A lone tyrosine sits among the long helices that form this site on ribosome-recycling factor from Pseudomonadota, the target of a 90-residue minibinder.

Target sequence: MSIQVWDRGVSKSVEKAIRESNLGLNPVSDGQLIRVPIPPLSEERRLEIIKIASKYTEQAKVAVRNIRREGMDAVKKLEKDGVISEDERKKCEDEVQKLTDASSKKLDEALKDKEKDIKQV

Starting binder: SQEEENAAVWAKLQVLLNEGDAEAENIYKNPNGEELYEAAKQKYKEVEEKLPENEEHKQQMLWVLQMISIYLELKYKIHKIVMKLKGRMQ

Predicted structure:
Amino acid sequence: MSIQVWDRGVSKSVEKAIRESNLGLNPVSDGQLIRVPIPPLSEERRLEIIKIASKYTEQAKVAVRNIRREGMDAVKKLEKDGVISEDERKKCEDEVQKLTDASSKKLDEALKDKEKDIKQV
Amino acid sequence: SQEEENAAVWAKLQVLLNEGDAEAENIYKNPNGEELYEAAKQKYKEVEEKLPENEEHKQQMLWVLQMISIYLELKYKIHKIVMKLKGRMQ
């Protein structure tokens, strides 16, 4: 990638800004022309984005499991306190489990859709 | 630069996720969780209406909003189960 600058005095500032962007780019100035060697291309960037999305998805799945545990504990406490029967507790636990399974599936589908979108770009 | 814009968007997305986690926790813990859920839904609908023009950034934000919606909906549904049982007077 080549960047044409209108003033040689500005070239150093542009080169410095590119170098300091923390994007792994090493510009080379040739007078009014700044050459930026592009790292191995969009595939590496796509893999990086997929890795980040996967990390957030795993964090979301951990949160879903924690929500499940808190819901189960709350329903069990209601049974212990005499608010609901054992049969009601079991039914509510089944519903909580089904809700958490559905949410985990939605998170997997959202990641799969994101990976597909990243691949097409 | 495109890379600087991407980094700013990812920082903003991380902030949105952290806020979503906090809002989900509030929904679960509070007796007014239904009101908090509706407020959170409206908040993230407003974010969706102001999406970036850059298509890549737009799709990234839509994905994050989808994840937040999944969190909020799950917390709300479990809160609703628990509060219905607590409020049962027959």
């Amino acid at each position: 990638m080549s960047i044409q600058v209108w003033d040689r005095g500005v070239s150093k500032s542009v080169e410095k800004a590119i170098r300091e962007s923390n994007l792994g780019l090493n510009p080379v100035s040739d007078g009014q022309l700044i050459r930026v060697p592009i790292p191995p291309l969009s595939e590496e960037r796509r893999l990086e984005i997929i890795k980040i999305a996967s990390k957030y998805t795993e964090q979301a799945k951990v949160a879903v499991r924690n929500i499940r545990r808190e819901g189960m504990d709350a329903v069990k406490k209601l049974e212990k306190d005499g608010v609901i029967s054992e049969d009601e507790r079991k039914k509510c636990e089944d519903e909580v489990q089904k809700l958490t399974d559905a949410s985990s599936k939605k998170l997997d589908e959202a990641l799969k859709d994101k990976e597909k979108d990243i691949k097409q770009v | 630069s495109q890379e600087e814009e991407n980094a700013a968007v990812w920082a903003k997305l991380q902030v949105l996720l952290n806020e979503g986690d906090a809002e989900a926790e509030n929904i679960y813990k509070n007796p007014n969780g239904e009101e908090l859920y509706e407020a959170a839904k409206q908040k993230y609908k407003e974010v969706e209406e102001k999406l970036p023009e850059n298509e890549e950034h737009k799709q990234q934000m839509l994905w994050v909003l989808q994840m937040i919606s999944i969190y909020l909906e799950l917390k709300y549904k479990i809160h609703k189960i628990v509060m219905k049982l607590k409020g049962r007077m027959q």

All structures are computed, and the effect of each substitution is inferred from a prediction of the interface rather than measured. Each trial alters the running best, and its substitutions carry forward only if the variant ranks higher.

## Trial 1

Problem: Binder S1 has no steady contact, and binder Q59 grazes the target's K114. How does S1->A/Q59->H compare with the start?

Solution: It ranks worse. The variant cannot be placed on the target with confidence, so there are no contacts to explain the drop or assign it to either substitution.

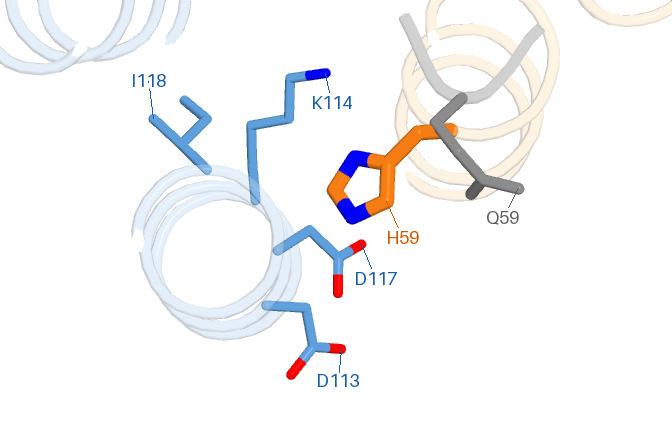
Q59->H, overlaid on the earlier pose near target D113, K114, D117 and I118, with the old side chain gray, the new one orange and target residues blue. Here and below, any dashes link polar atoms that lie close in one sampled model; the text follows the consensus of the predictions, so the two can differ.

## Trial 2

Problem: Y71, in the binder's third helix, rests against target A63. What does Y71->V do?

Solution: The variant ranks far better and becomes the running best. Valine only skims target A60, A63, I67 and L107, and the binder shifts, giving up contacts that include its L17 against target Y56. The tyrosine is probably too bulky for this nonpolar patch, where a smaller side chain lets the helices settle.

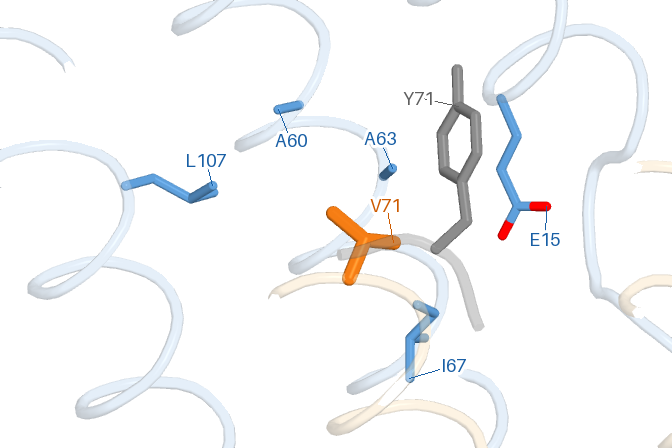
Y71->V, with the old binder overlaid on the new pose, near target A60, A63, I67 and L107.

## Trial 3

Problem: Binder E56 forms a salt bridge with target R45, while binder H57 has no regular partner. How does E56->Q/H57->W fare?

Solution: The pair ranks lower. In a shifted pose, glutamine brushes target P39, L41 and R45, and tryptophan lies against target L25. Either the lost charge pairing or the added bulk could be responsible.

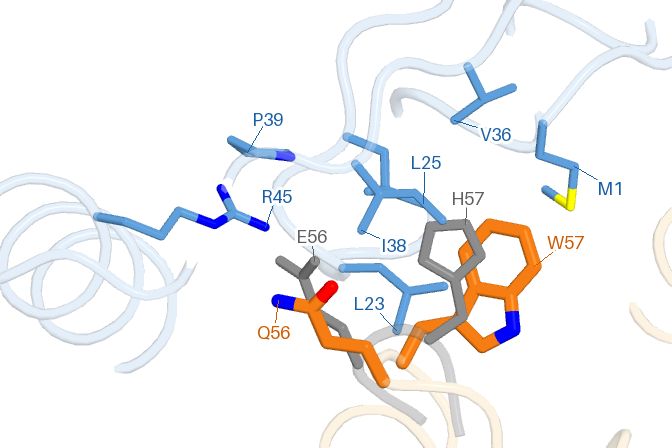
E56->Q/H57->W near target L23, L25, P39 and R45.

## Trial 4

Problem: D21, in the binder's first helix, makes no lasting contact. Binder W63 lies against target A53, Y56, L111 and K114 and hydrogen-bonds to the backbone of A110. What follows from D21->L/W63->F?

Solution: The design ranks higher, and both substitutions stay. Leucine meets target Q59 and A63, while phenylalanine keeps the tryptophan's neighbors without its hydrogen bond. The pose adjusts, with binder W10 and Q14 gaining contacts to target Y56. Extra nonpolar packing along the first helix plausibly helps, though neither substitution is tested alone.

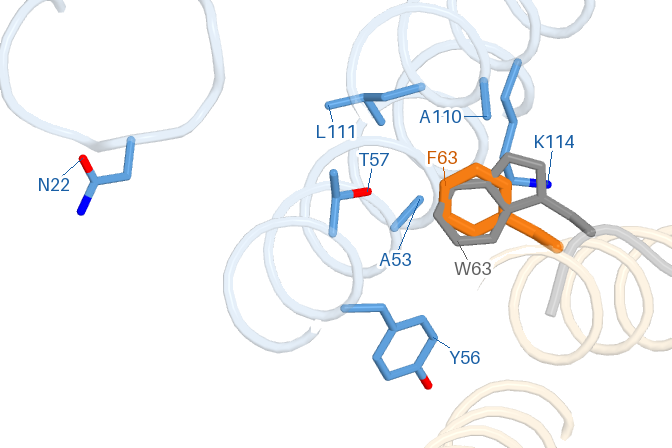
W63->F among target A53, Y56, A110, L111 and K114.

## Trial 5

Problem: In the running best, binder K75 leans on target I67 and forms a salt bridge with target E70. Where does K75->G rank?

Solution: It ranks better and is carried forward. Glycine hardly reaches I67, but binder N6 now engages target R45 and binder L13 meets target Y56, while binder Q60 and F63 lose contacts. Glycine usually destabilizes a helix, so the gain may come from making room for the binder to seat differently.

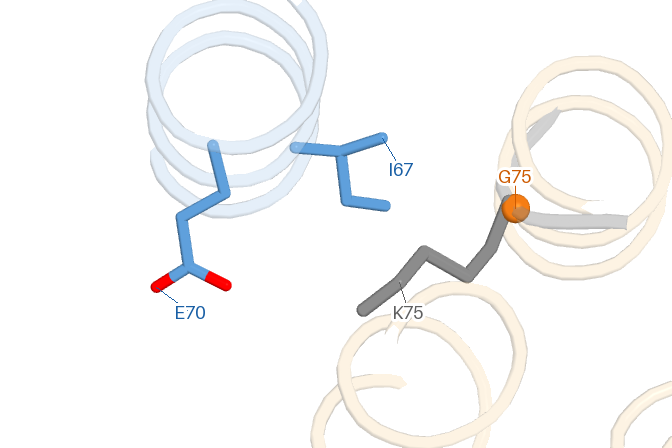
K75->G beside target I67 and E70.

## Trial 6

Problem: Binder N6 touches target R45 and hydrogen-bonds to it. What is the effect of lengthening it with N6->Q?

Solution: The rank is about the same, so asparagine stays. Glutamine preserves the hydrogen bond, suggesting that the flexible arginine can reach an amide of either length.

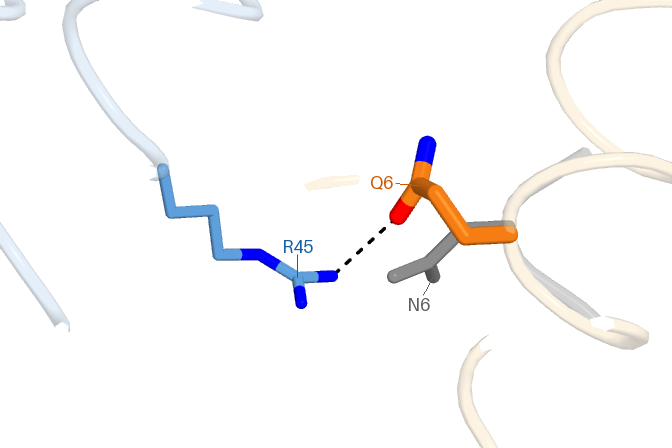
N6->Q beside target R45.

## Trial 7

Problem: Binder L17 contacts target Y56 and Q59, binder Y28 contacts target E70, and binder I70 contacts target S103, K106 and L107. How does L17->S/Y28->K/I70->L rank?

Solution: Lower, despite new polar interactions. Serine hydrogen-bonds to target Q59 and lysine pairs with target E70, but leucine misses target S103, and binder I78 leaves target I67. Reduced nonpolar packing may outweigh the polar gains, although no single substitution can be blamed.

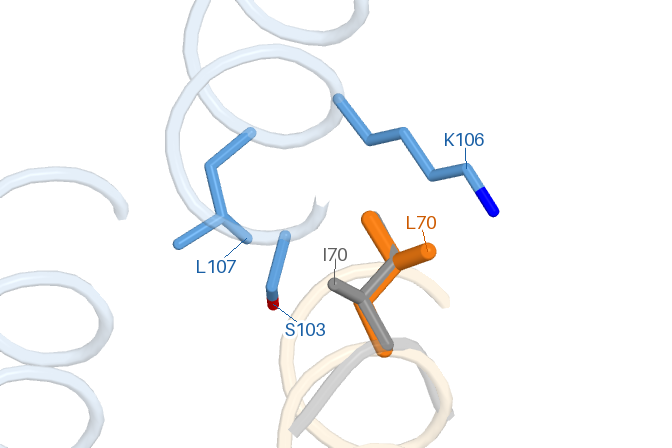
I70->L beside target S103, K106 and L107.

## Trial 8

Problem: Binder M67 stretches across target T57, A60 and L107. What happens with the shorter side chain of M67->V?

Solution: The ranking hardly moves. Valine retains only the L107 contact, so methionine's longer reach appears dispensable.

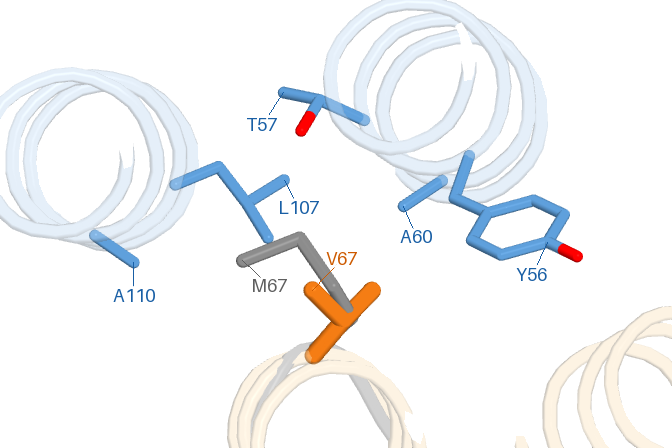
M67->V near target T57, A60 and L107.

## Trial 9

Problem: Late in the binder's third helix, V82 sits against target A74. How does V82->A compare?

Solution: It ranks about level with the running best. Alanine has no consistent target contact, which suggests that this small peripheral patch contributes little.

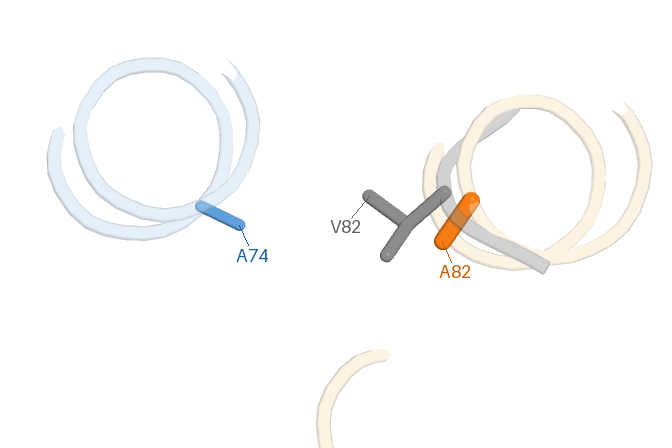
V82->A opposite target A74.

## Trial 10

Problem: Binder L21 touches target Q59, A60 and A63. Binder E25 lies along target A63, N66 and I67, hydrogen-bonding to N66, and binder L85 nestles among target L78, I84, E88 and C92. What comes of L21->M/E25->Q/L85->F?

Solution: There is no clear change in rank. Methionine keeps target A60 and A63, glutamine only grazes the glutamate's partners, and phenylalanine keeps target L78, I84 and C92. New contacts between binder R88 and target V83 may offset the losses.

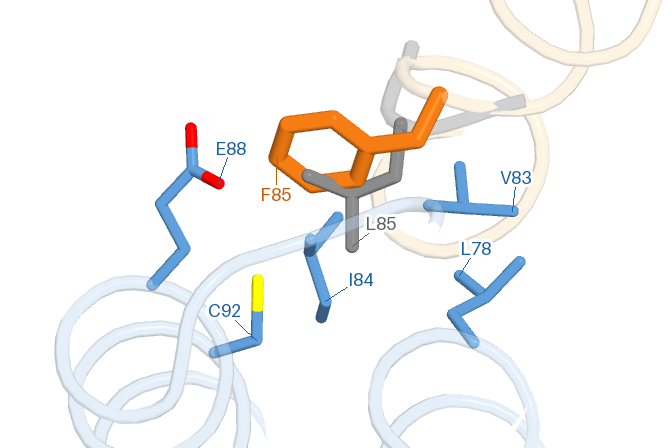
L85->F among target L78, V83, I84, E88 and C92.

## Trial 11

Problem: Binder L13 rests on target Y56, and binder V71 on target A60. Where does L13->W/V71->F place?

Solution: This variant ranks worse. Both rings keep those partners, but binder L21 comes away from target Q59 and A60. A ring at binder position 71 may prop the helices apart, consistent with the earlier tyrosine, though the tryptophan could also contribute.

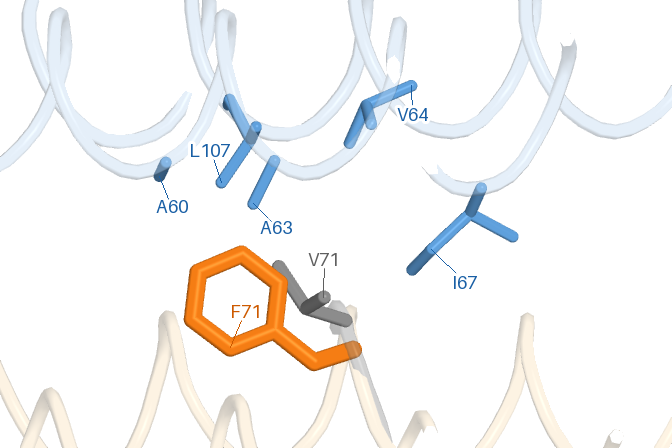
V71->F near target A60, A63, V64, I67 and L107.

## Trial 12

Problem: Binder I70 meets target S103, K106 and L107, and binder I78 meets target I67 and V96. What does I70->M/I78->H do?

Solution: It leaves the rank essentially unchanged. Methionine loses target S103, while histidine keeps the old partners, adds target L99 and hydrogen-bonds to the backbone of target I67. Both replacements seem to cover enough of the same surface.

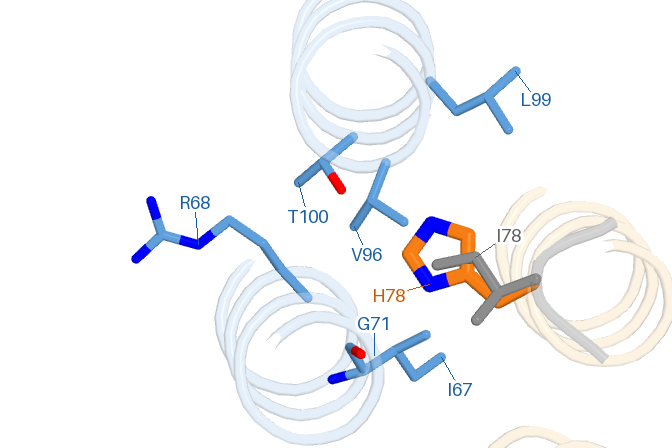
I78->H among target I67, G71, V96 and L99.

## Trial 13

Problem: Binder Q14 lies on target Y56 and hydrogen-bonds to target Q59, while binder M67 spans target T57, A60 and L107. How does Q14->E/M67->Q fare?

Solution: It ranks much like the running best. Glutamate adds a salt bridge to target K55, and glutamine keeps only L107, as valine does at that position. The new bridge may be worth little because water competes for exposed charges, or the substitutions may cancel.

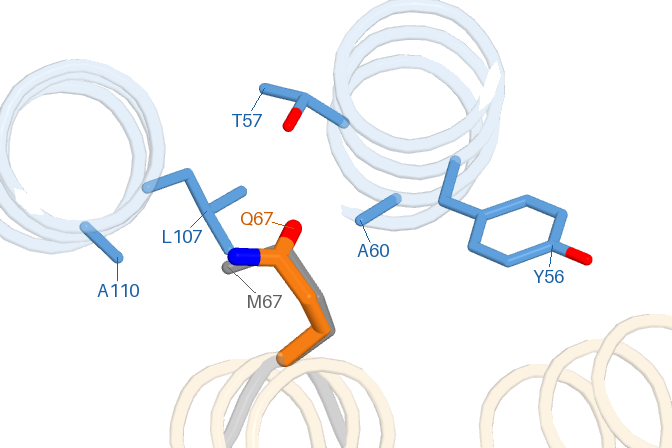
M67->Q near target T57, A60 and L107.

## Trial 14

Problem: Binder E56 pairs with target R45 and touches target I49. What does the charge reversal E56->R bring?

Solution: The rank holds roughly steady. Arginine still touches I49, but the salt bridge disappears, as do the contacts of binder N6 with R45. That pairing looks unnecessary in this pose, which casts some doubt on it as the explanation for trial 3.

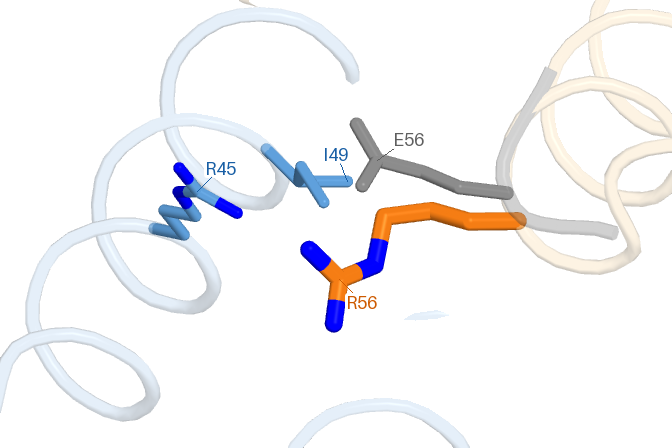
E56->R beside target R45 and I49.

## Trial 15

Problem: Binder K77 rests on target L99, with its positive charge close to that of target K106. How does K77->I rank?

Solution: About the same. Isoleucine keeps the L99 contact and removes the charge, so any repulsion between the flexible lysines is probably mild.

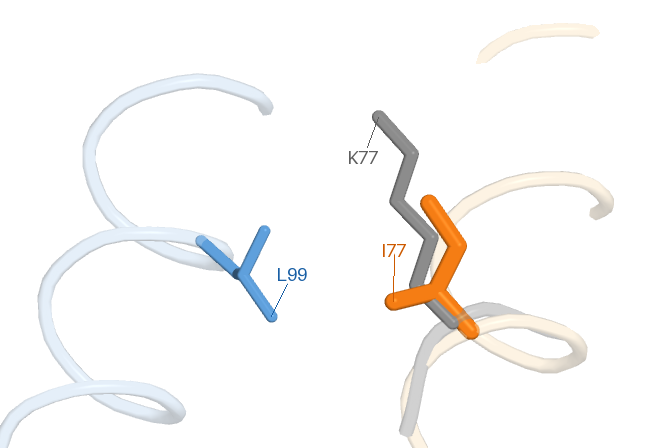
K77->I beside target L99.

## Trial 16

Problem: Binder Q59 hydrogen-bonds through its backbone to target K114. What is the effect of Q59->E?

Solution: Neither design ranks clearly higher. The bond persists, as expected for a backbone interaction, and the added negative charge forms no salt bridge with the lysine.

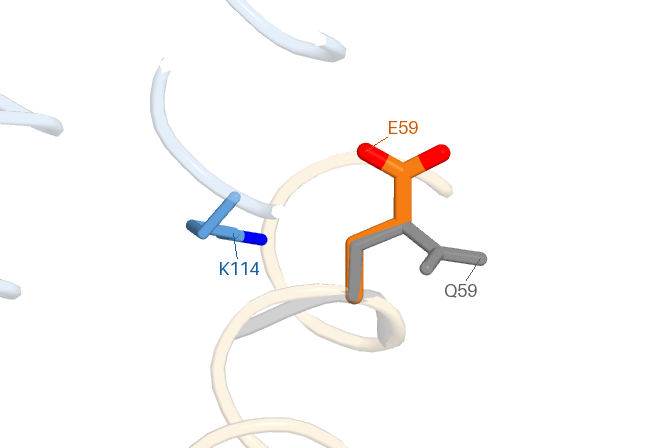
Q59->E beside target K114.

## Trial 17

Problem: Binder Q14 touches target Y56 and shares a hydrogen bond with target Q59. How does Q14->M compare?

Solution: The result is a near tie in rank. Methionine lies along target K55, Y56 and Q59, and this packing may compensate for the missing hydrogen bond.

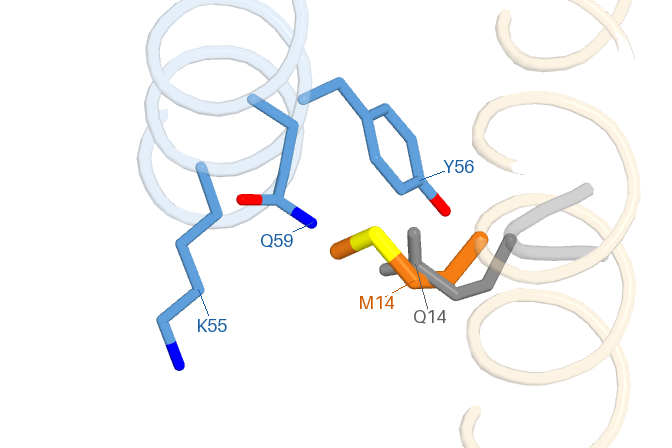
Q14->M beside target K55, Y56 and Q59.

## Trial 18

Problem: Binder N6 hydrogen-bonds to target R45, binder Y28 leans on target E70, and binder E73 just reaches target K106. What results from N6->D/Y28->N/E73->Q?

Solution: The combination ranks higher and becomes the running best. Aspartate forms a salt bridge with R45, asparagine skims target E70 and G71, and glutamine has no steady partner. Elsewhere, binder Q2 reaches R45 and binder Q60 engages target I49 and Y56. The charge pair and reduced bulk could both help, but their effects are not separated.

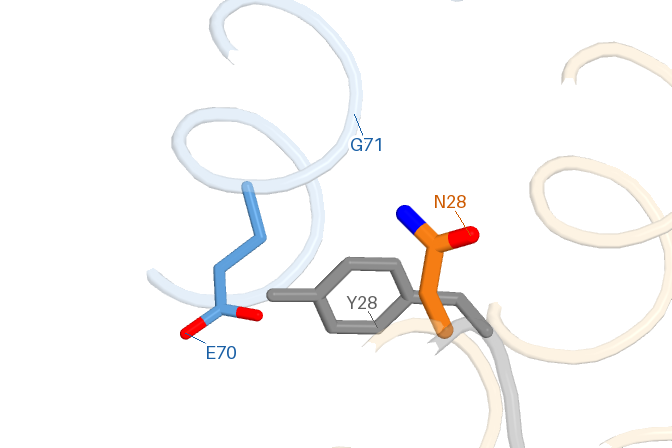
Y28->N near target E70 and G71.

## Trial 19

Problem: Binder D6 pairs with target R45. Binder W10 covers target I49 and I52 and makes a backbone hydrogen bond to target Y56, while binder Q66 brushes target A110. Where does D6->N/W10->E/Q66->E rank?

Solution: Roughly level, so it is not kept. N6 still touches R45, and E66 remains marginal. E10 takes over the salt bridge and retains I52, though it sits near the like charge of target E48. Relocating the acid may compensate for losing the ring and the contacts of binder L13 and Q14 with target Y56.

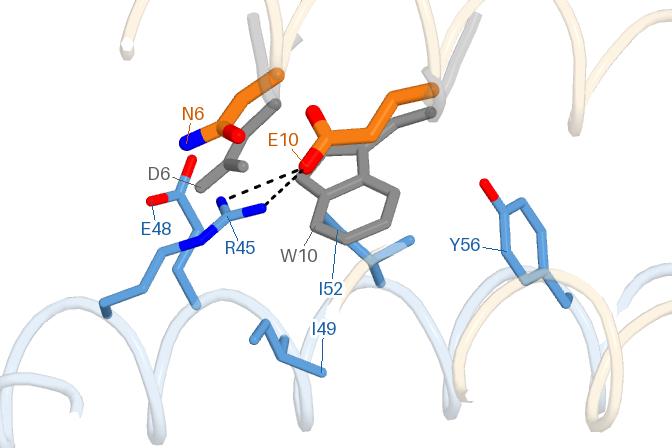
D6->N/W10->E near target R45, E48, I49, I52 and Y56.

## The overall best

The design from trial 18 ranks highest, far above the start, and has a confidently predicted interface. It carries N6->D/D21->L/Y28->N/W63->F/Y71->V/E73->Q/K75->G.

Final binder: SQEEEDAAVWAKLQVLLNEGLAEAENINKNPNGEELYEAAKQKYKEVEEKLPENEEHKQQMLFVLQMISIVLQLGYKIHKIVMKLKGRMQ

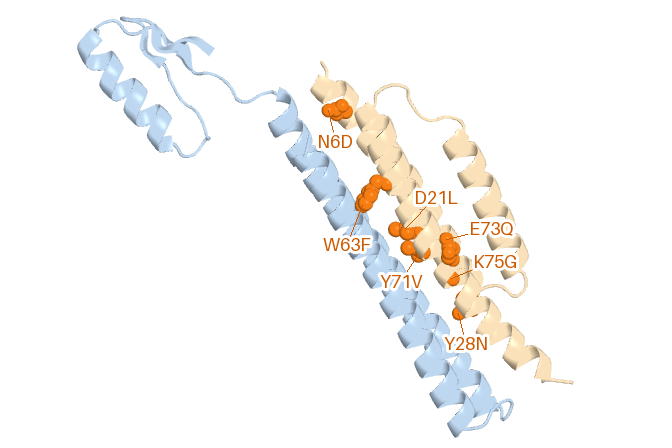
The final complex, with the target pale blue, the binder pale orange and side chains that differ from the start as orange spheres.

## What this target wants

The predictions favor a largely nonpolar face built from two binder helices. On the third helix, F63, I70, L74, I78 and L85 follow the target from A53 and L111, past L107 and I67, to L78. On the first, W10, L13, L17 and L21 cover the stretch from target I49 through Y56 to A63. Some of these roles, including that of binder L74, rest on modelled contacts alone.

The clearest predicted preference is for small side chains opposite target A60, A63 and I67: valine at binder position 71 and glycine at 75. An acid at binder position 6 or 10 appears to suit target R45, although that evidence comes from combined substitutions. Binder positions 14, 67, 77 and 82 tolerate the alternatives tried.

The predictions argue against an aromatic ring at binder position 71 and, less certainly, against a small polar residue at 17 or tryptophan at 13 or 57. They favor a close fit between the helices more consistently than added salt bridges.